# Side-chain swaps in a nanobody directed at an anti-sigma factor antagonist

The target, an anti-sigma factor antagonist from Bacillota: MENKIEIIDEKEVVISPVGNIDFSNSQVLKKELLRFLEKGYQKFIIDFSEVESIDSSGLGKILLFHKRIKEKKGKLIIKNVKSNYIKNMFELIHLNKVIEIETELN

The starting nanobody (VHH): QVQLVESGGGSVQAGGSLRLSCAASGQISSVIFVGWFRQAPGKEREGVAALLIAVDLTYYADSVKGRFTVSLDNAKNTVYLQMNSLKPEDTALYYCAASSRKSIPVLRPSEYDYWGQGTQVTVSA

The predicted pose of the binder on its target:
Amino acid sequence: MENKIEIIDEKEVVISPVGNIDFSNSQVLKKELLRFLEKGYQKFIIDFSEVESIDSSGLGKILLFHKRIKEKKGKLIIKNVKSNYIKNMFELIHLNKVIEIETELN
Amino acid sequence: QVQLVESGGGSVQAGGSLRLSCAASGQISSVIFVGWFRQAPGKEREGVAALLIAVDLTYYADSVKGRFTVSLDNAKNTVYLQMNSLKPEDTALYYCAASSRKSIPVLRPSEYDYWGQGTQVTVSA
């Protein structure tokens, strides 16, 4: 329901959703991402370490944001995907060819 | 190192409005998040509204969305909570809180380091 927000500096933010990214909470995620982009932030990390699932609404908002940040020459990185369901879905759709995905080794 | 003082609480009939104020002093330049919290008798303290100062991003609990508005007056170092369409369920002790942490869930009391003394809001049917 409530995302974790970490401000690294004036240009970089990390947002860590928790649980399921569905229609309702992806609207919050979109609001947060767009507001930071409006304020001139350029590097965005979405930390998936506590994300259990994502539906088409959530994925669509992330892809839309990726398009918006590329237009402003910024960067979006997905980190710490733990859910096998999400790993398999991201692999099947080749998301890494669109958005940089970092996998933490542990 | 950050002092917070709430004011503006009181008694009001359902449907009424109140505006709470939270005056901040001390090392306020280090504050990243400011929040309003409330605690009703026999219940846990809960987040009501919060503001991320750097980007003026506001957050609200579902129970108060559309009725409450949080805002900041930088010139006065004062945070406001405008509460409209008040309900008896809004009766609680309201706290202002601040966090200098770079990473927090914005509506969780455990993530806030500085707290005011609270101001009582009572809404009668």

The site combines the target's N-terminal loop and strand, roughly M1 to D9, with a helix bearing K31, E32, R35, F36 and K39. Hydrophobic I5, I7 and F36 lie among many charged residues. In the starting design, the binder's CDR2 lies mainly against the helix, while its CDR3 follows the N-terminal segment and forms main-chain hydrogen bonds with the strand. Residues are numbered sequentially along each chain, without an antibody numbering scheme.

Every structure and binding effect described here is computed, not measured. Each step applies its swaps to the running best, initially the starting design, and is compared with it.

## 1. L57V + V106W

The L57V + V106W variant ranks worse. Binder L57, in CDR2, rests against target K31, E32 and R35, while V106, in CDR3, hydrogen-bonds through its backbone to target E2. Valine shortens the first side chain and tryptophan greatly enlarges the second, but the variant cannot be placed reliably on the target, so the cause remains open.

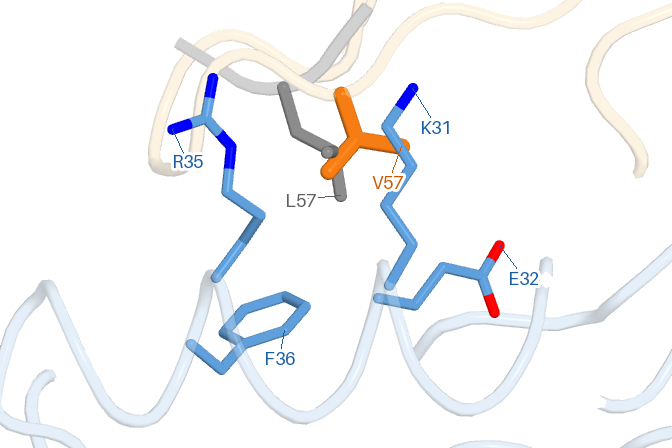
L57V beside target K31, E32, R35 and F36, with the old side chain gray, the new one orange and target residues blue. The close-ups each come from a single predicted structure, whose polar contacts are dashed; the discussion ignores those that don't recur across predictions.

## 2. L52G + T58G

Together, L52G + T58G are predicted to diminish binding. In CDR2, L52 contacts target I7 and F36, and the T58 backbone bonds to target K31. The variant has no dependable binding geometry. Glycines remove side-chain surface and free the main chain, and either effect could unsettle this loop.

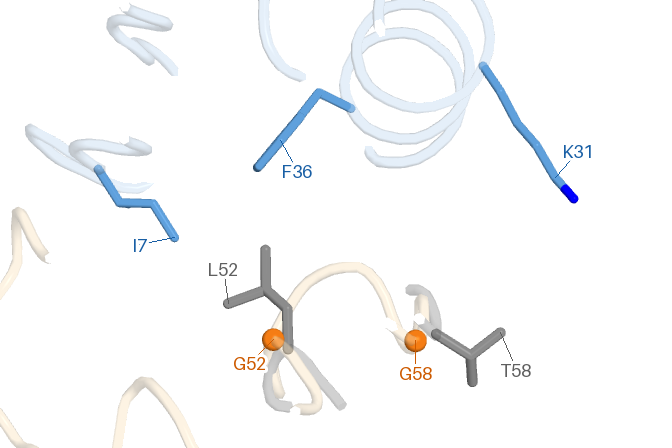
L52G + T58G with target I7, K31 and F36.

## 3. V106E

V106E comes out behind in the prediction. The binder's V106 uses its backbone to bond to target E2, which glutamate could also do in principle. The new complex is too uncertain to interpret, although repulsion between the added carboxylate and E2 is a reasonable inference.

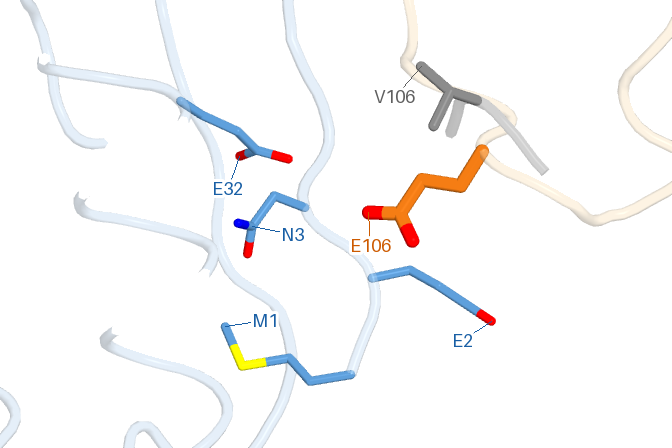
V106E near target M1, E2, N3 and E32.

## 4. F33L + L52R

With F33L + L52R, the nanobody is predicted to bind more weakly. F33, in CDR1, has no persistent target contact in the starting design, whereas L52 meets target I7 and F36. Arginine may be poorly accommodated on that nonpolar surface, but neither swap is isolated and the variant's placement is unresolved.

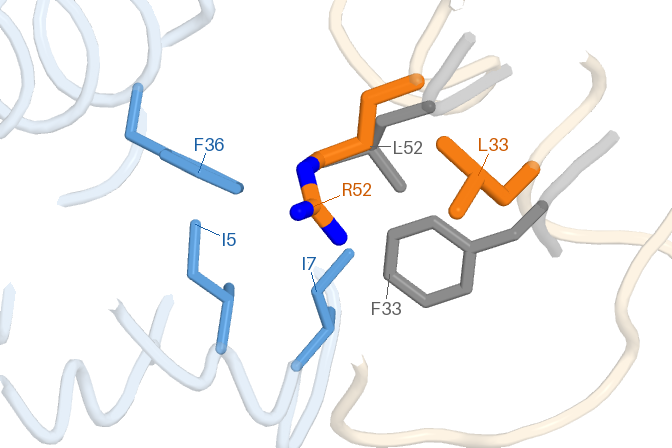
F33L + L52R with target I5, I7 and F36.

## 5. S103G + P105D

The modelled interface deteriorates with S103G + P105D. These CDR3 positions originally touch target E6 and E2, respectively, and their new contacts cannot be assigned. Adding glycine and removing proline probably loosens the loop, and aspartate brings negative charge toward an already acidic segment.

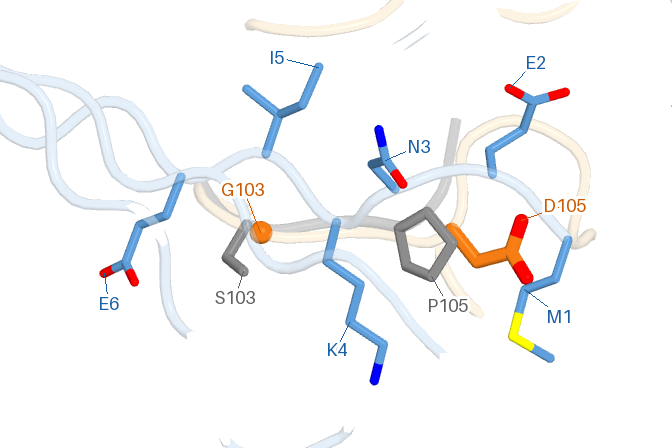
S103G + P105D along target residues M1 to E6.

## 6. V55L + S103N

V55L + S103N ranks worse. Binder V55 sits among target R35, F36, K39 and Y41, with its backbone bonded to R35, while S103 lies against target E6. Both swaps add bulk while broadly preserving polarity, yet no reliable complex emerges. A restricted fit at either position is possible.

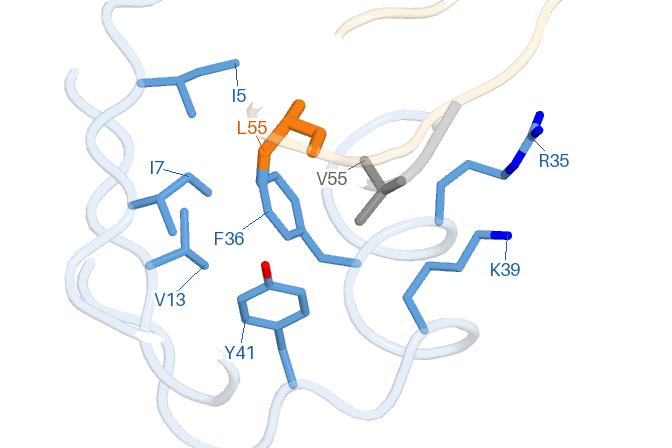
V55L with nearby target residues, including R35, F36, K39 and Y41.

## 7. L107Y

L107Y leaves predicted binding essentially unchanged. In CDR3, leucine rests on target E2 and bonds to it through the backbone, whereas tyrosine only grazes it. Binder L52 also loses contact with target I7, and Y59 its packing against target I5 and E32. These losses do not explain the level result, and the swap is not kept.

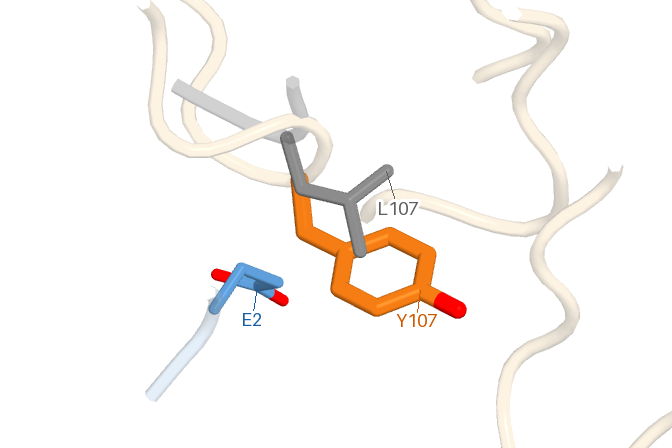
L107Y beside target E2.

## 8. L52E + K102N

The pair L52E + K102N is predicted to diminish binding. Glutamate puts a charge where the binder's leucine covers target I7 and F36, which is probably costly. K102, in CDR3, pairs its main chain with that of target I7. The variant is modelled too uncertainly to tell whether asparagine preserves this bond.

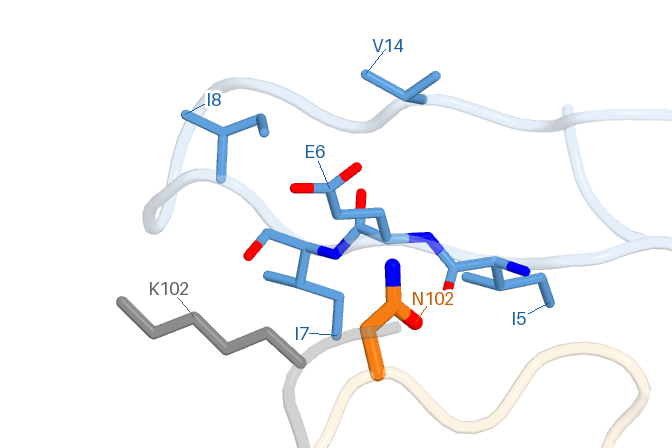
K102N near target I5, E6, I7 and I8, with the variant superimposed on the earlier design's pose.

## 9. Y59H + V106G

Y59H + V106G comes out behind in the prediction. Y59, in CDR2, lies against target I5 and E32 and hydrogen-bonds to E32. Histidine has a shorter reach, and glycine at binder position 106 may loosen the backbone that bonds to target E2. Without a settled pose, both explanations are tentative.

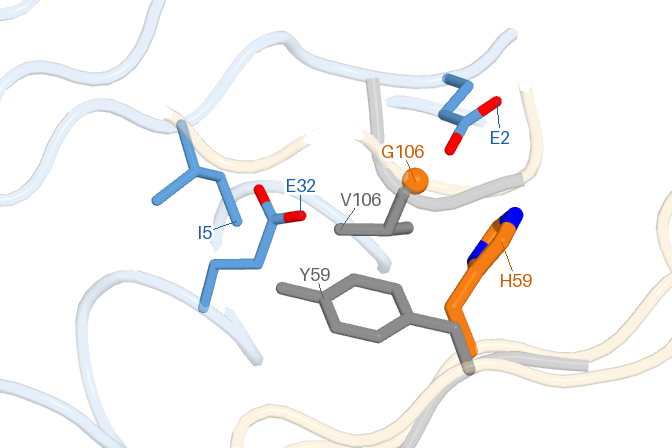
Y59H + V106G overlaid on the earlier design's pose, with target E2, I5 and E32.

## 10. Y59M

On its own, Y59M ranks worse. Methionine offers neither the ring that meets target I5 and E32 nor a hydroxyl for bonding to E32. Its own contacts are undetermined, but the result suggests that tyrosine's combination of shape and hydrogen bonding suits this position.

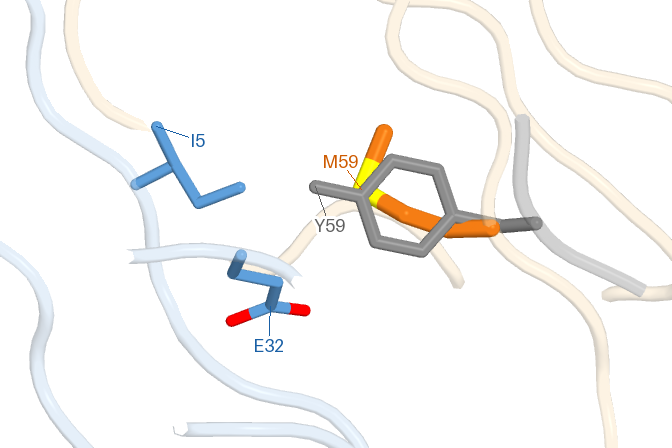
Y59M beside target I5 and E32.

## 11. L57E + I104K

The nanobody carrying L57E + I104K is predicted to bind more weakly. Its orientation is uncertain, but glutamate in place of L57 would face acidic target E32 as well as basic K31 and R35. Lysine would add charge where the I104 backbone pairs with hydrophobic target I5. Either may be unfavorable, and the starting design remains the running best.

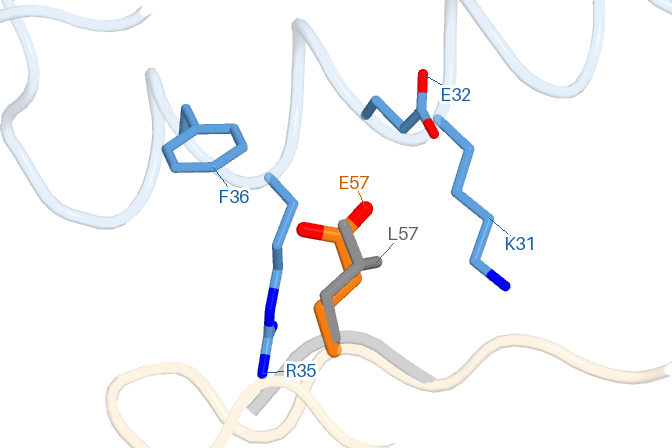
L57E overlaid on the earlier design's pose, with target K31, E32, R35 and F36.

## 12. K102R + L107K

K102R + L107K is predicted to boost binding and becomes the running best. Binder R102 hydrogen-bonds to the backbone of target I7, replacing the earlier main-chain pairing. K107 retains leucine's packing and backbone bond with target E2, while binder Y59 loses contact with target I5. Added positive charge near the acidic N-terminal segment may help, although no new salt bridge appears and neither swap can be credited alone.

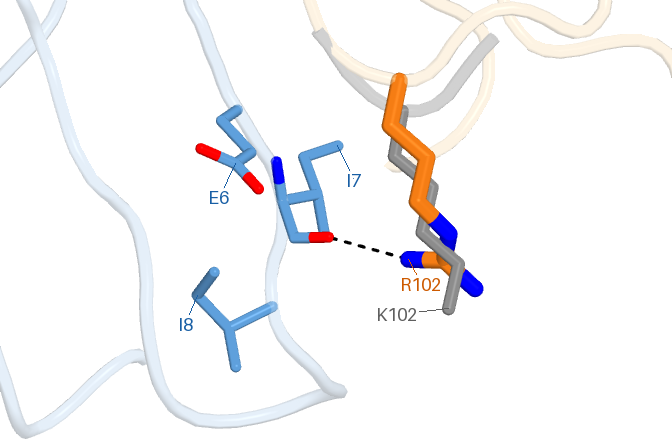
K102R beside target E6, I7 and I8.

## 13. P105R

The modelled interface improves greatly with P105R, which is carried forward. In the preceding design, the CDR3 proline contacts target K4. Arginine extends across target M1, E2 and K4, hydrogen-bonds to the E2 backbone and forms a salt bridge with E50 in another target loop. Its length and terminal charge plausibly allow it to join these separate parts of the chain.

Main-chain bonds also form from binder R102 to target I7 and from binder I104 to target I5, suggesting better strand alignment. These gains appear to outweigh lost packing of binder L52 on target I5 and of V106 on target E2.

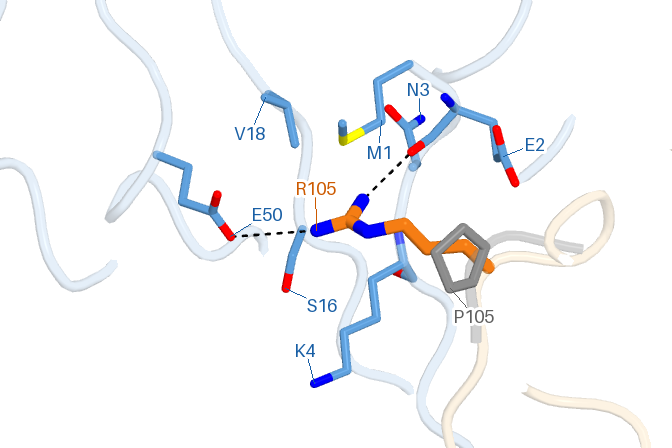
P105R among target residues including M1, E2, K4 and E50.

## 14. T58I + R105N

T58I + R105N ranks far worse. Short, neutral N105 only brushes target E2 and K4, giving up the E50 salt bridge and the bond to the E2 backbone. I58 loses the backbone bond to target K31, and binder K107 loses its own to E2. Removing arginine probably matters, but both loops are disturbed.

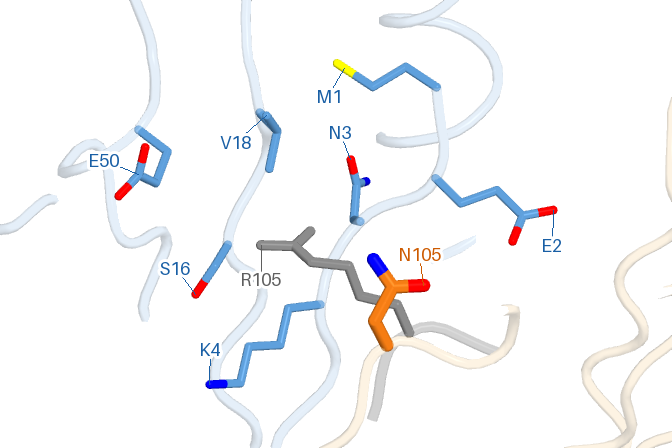
R105N among target residues including M1, E2, K4 and E50.

## 15. Y59D + R105F

Y59D + R105F comes out behind in the prediction. Aspartate loses tyrosine's hold on target E32, perhaps through its shortness and like charge. F105 covers target E2, N3, K4 and V18 but cannot form the salt bridge to E50. Binder R108 gains a salt bridge to target E2 as K107 loses its bond there, and CDR2 shifts its helix contacts. The new interactions apparently fail to compensate.

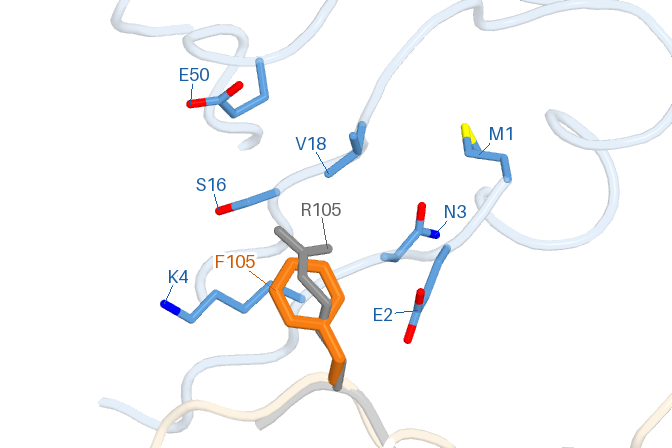
R105F with target residues including E2, N3, K4, V18 and E50.

## 16. A54I + I104F

With A54I + I104F, the nanobody is predicted to bind more tightly, and both swaps join the running best. In CDR2, I54 reaches target I7 and F36, where alanine makes no lasting contact. In CDR3, F104 keeps the main-chain bond to target I5 and adds packing against I5 and I7.

Binder R102 also gains packing on target I7, although F33, L57 and T58 lose interactions with target I5, R35 and K31, respectively. Fuller coverage of the hydrophobic patch is the likely benefit, with each swap's share unknown.

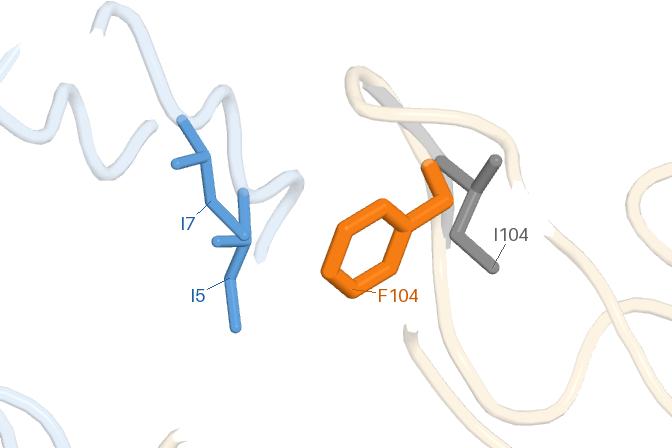
I104F beside target I5 and I7.

## 17. F104I + K107I

F104I + K107I is predicted to diminish binding sharply. Restored I104 keeps the main-chain bond but lacks the ring's contacts with target I5 and I7. I107 no longer engages target E2, and binder R105 stops packing there too. CDR2 regains contacts with target K31 and R35, seemingly too little to offset the losses in CDR3.

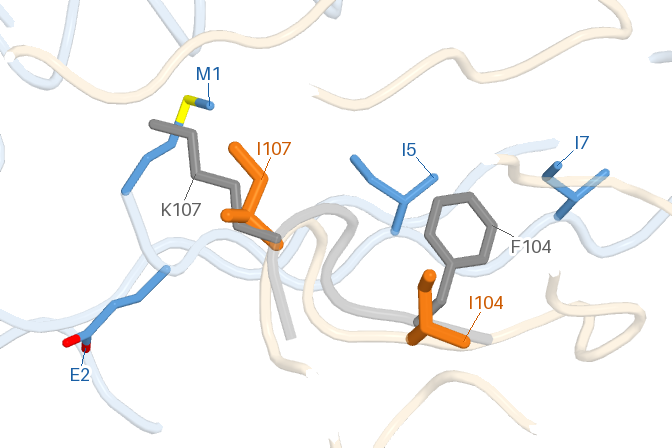
F104I + K107I with target M1, E2, I5 and I7.

## 18. V55K

The modelled interface deteriorates markedly with V55K. Valine nestles against target R35, F36 and K39 and bonds through its backbone to R35. Lysine instead contacts target E10 and Y41 and bonds to the K39 backbone. Neighboring residues gain some contacts, but binder I54 leaves target I7, and L57 and Y59 lose packing on target E32. The long, charged side chain appears to displace CDR2 from its seat on the helix.

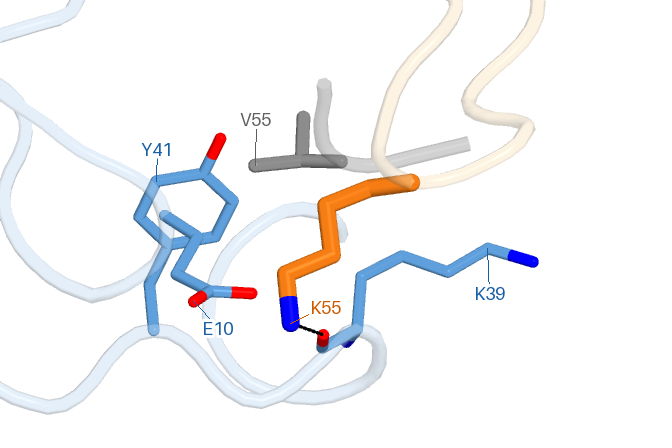
V55K with target E10, K39 and Y41, the old binder superimposed on the new pose.

## 19. L57Y + F104G

L57Y + F104G ranks far worse and is not kept. Binder Y57 maintains contact with target K31 and E32 and adds R35. G104 preserves the main-chain bond to target I5 but has no side chain to cover I5 and I7. The missing ring is the more evident explanation, though a cost from tyrosine cannot be excluded.

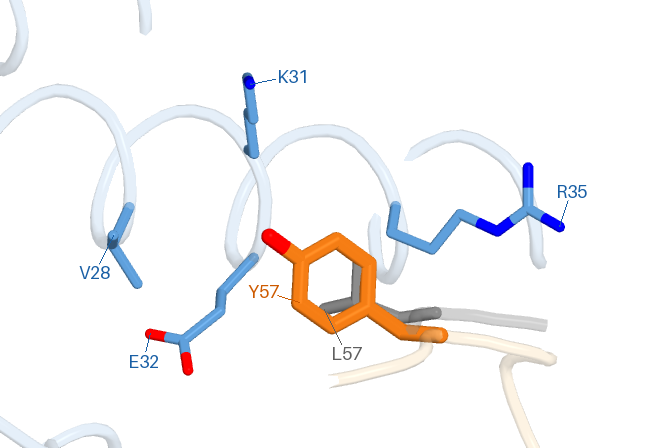
L57Y beside target V28, K31, E32 and R35.

## The final design and the target's preferences

The overall best is the design from step 16, carrying A54I + K102R + I104F + P105R + L107K. It ranks far better than the start, and its interface is predicted with confidence.

Its sequence: QVQLVESGGGSVQAGGSLRLSCAASGQISSVIFVGWFRQAPGKEREGVAALLIIVDLTYYADSVKGRFTVSLDNAKNTVYLQMNSLKPEDTALYYCAASSRRSFRVKRPSEYDYWGQGTQVTVSA

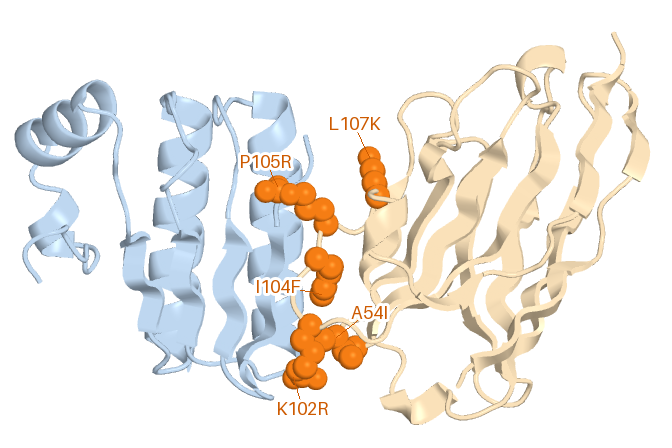
The whole final complex, with the target pale blue, the binder pale orange and side chains that differ from the start shown as orange spheres.

Along the target's N-terminal segment, the predictions favor a positively charged CDR3 whose backbone pairs with I5 and I7. The clearest preference is arginine at binder position 105, long enough to contact target E2 and reach E50. R102 and K107 are favored as a pair. So are I54 and F104, which bring branched aliphatic and aromatic surface onto the patch formed by target I5, I7 and F36.

Against the helix, the predictions favor compact, nonpolar valine at binder position 55 and tyrosine at 59 to bond with target E32. Leucines at 52 and 57 also appear suitable, although that evidence comes only from paired swaps.

Single swaps argue against lysine at binder position 55, methionine at 59 and glutamate at 106. Less directly, the predictions discourage charge or glycine at 52 and 104, and replacement of R105. Overall, they favor nonpolar side chains over the target's hydrophobic patch and basic ones within reach of its E2 and E50.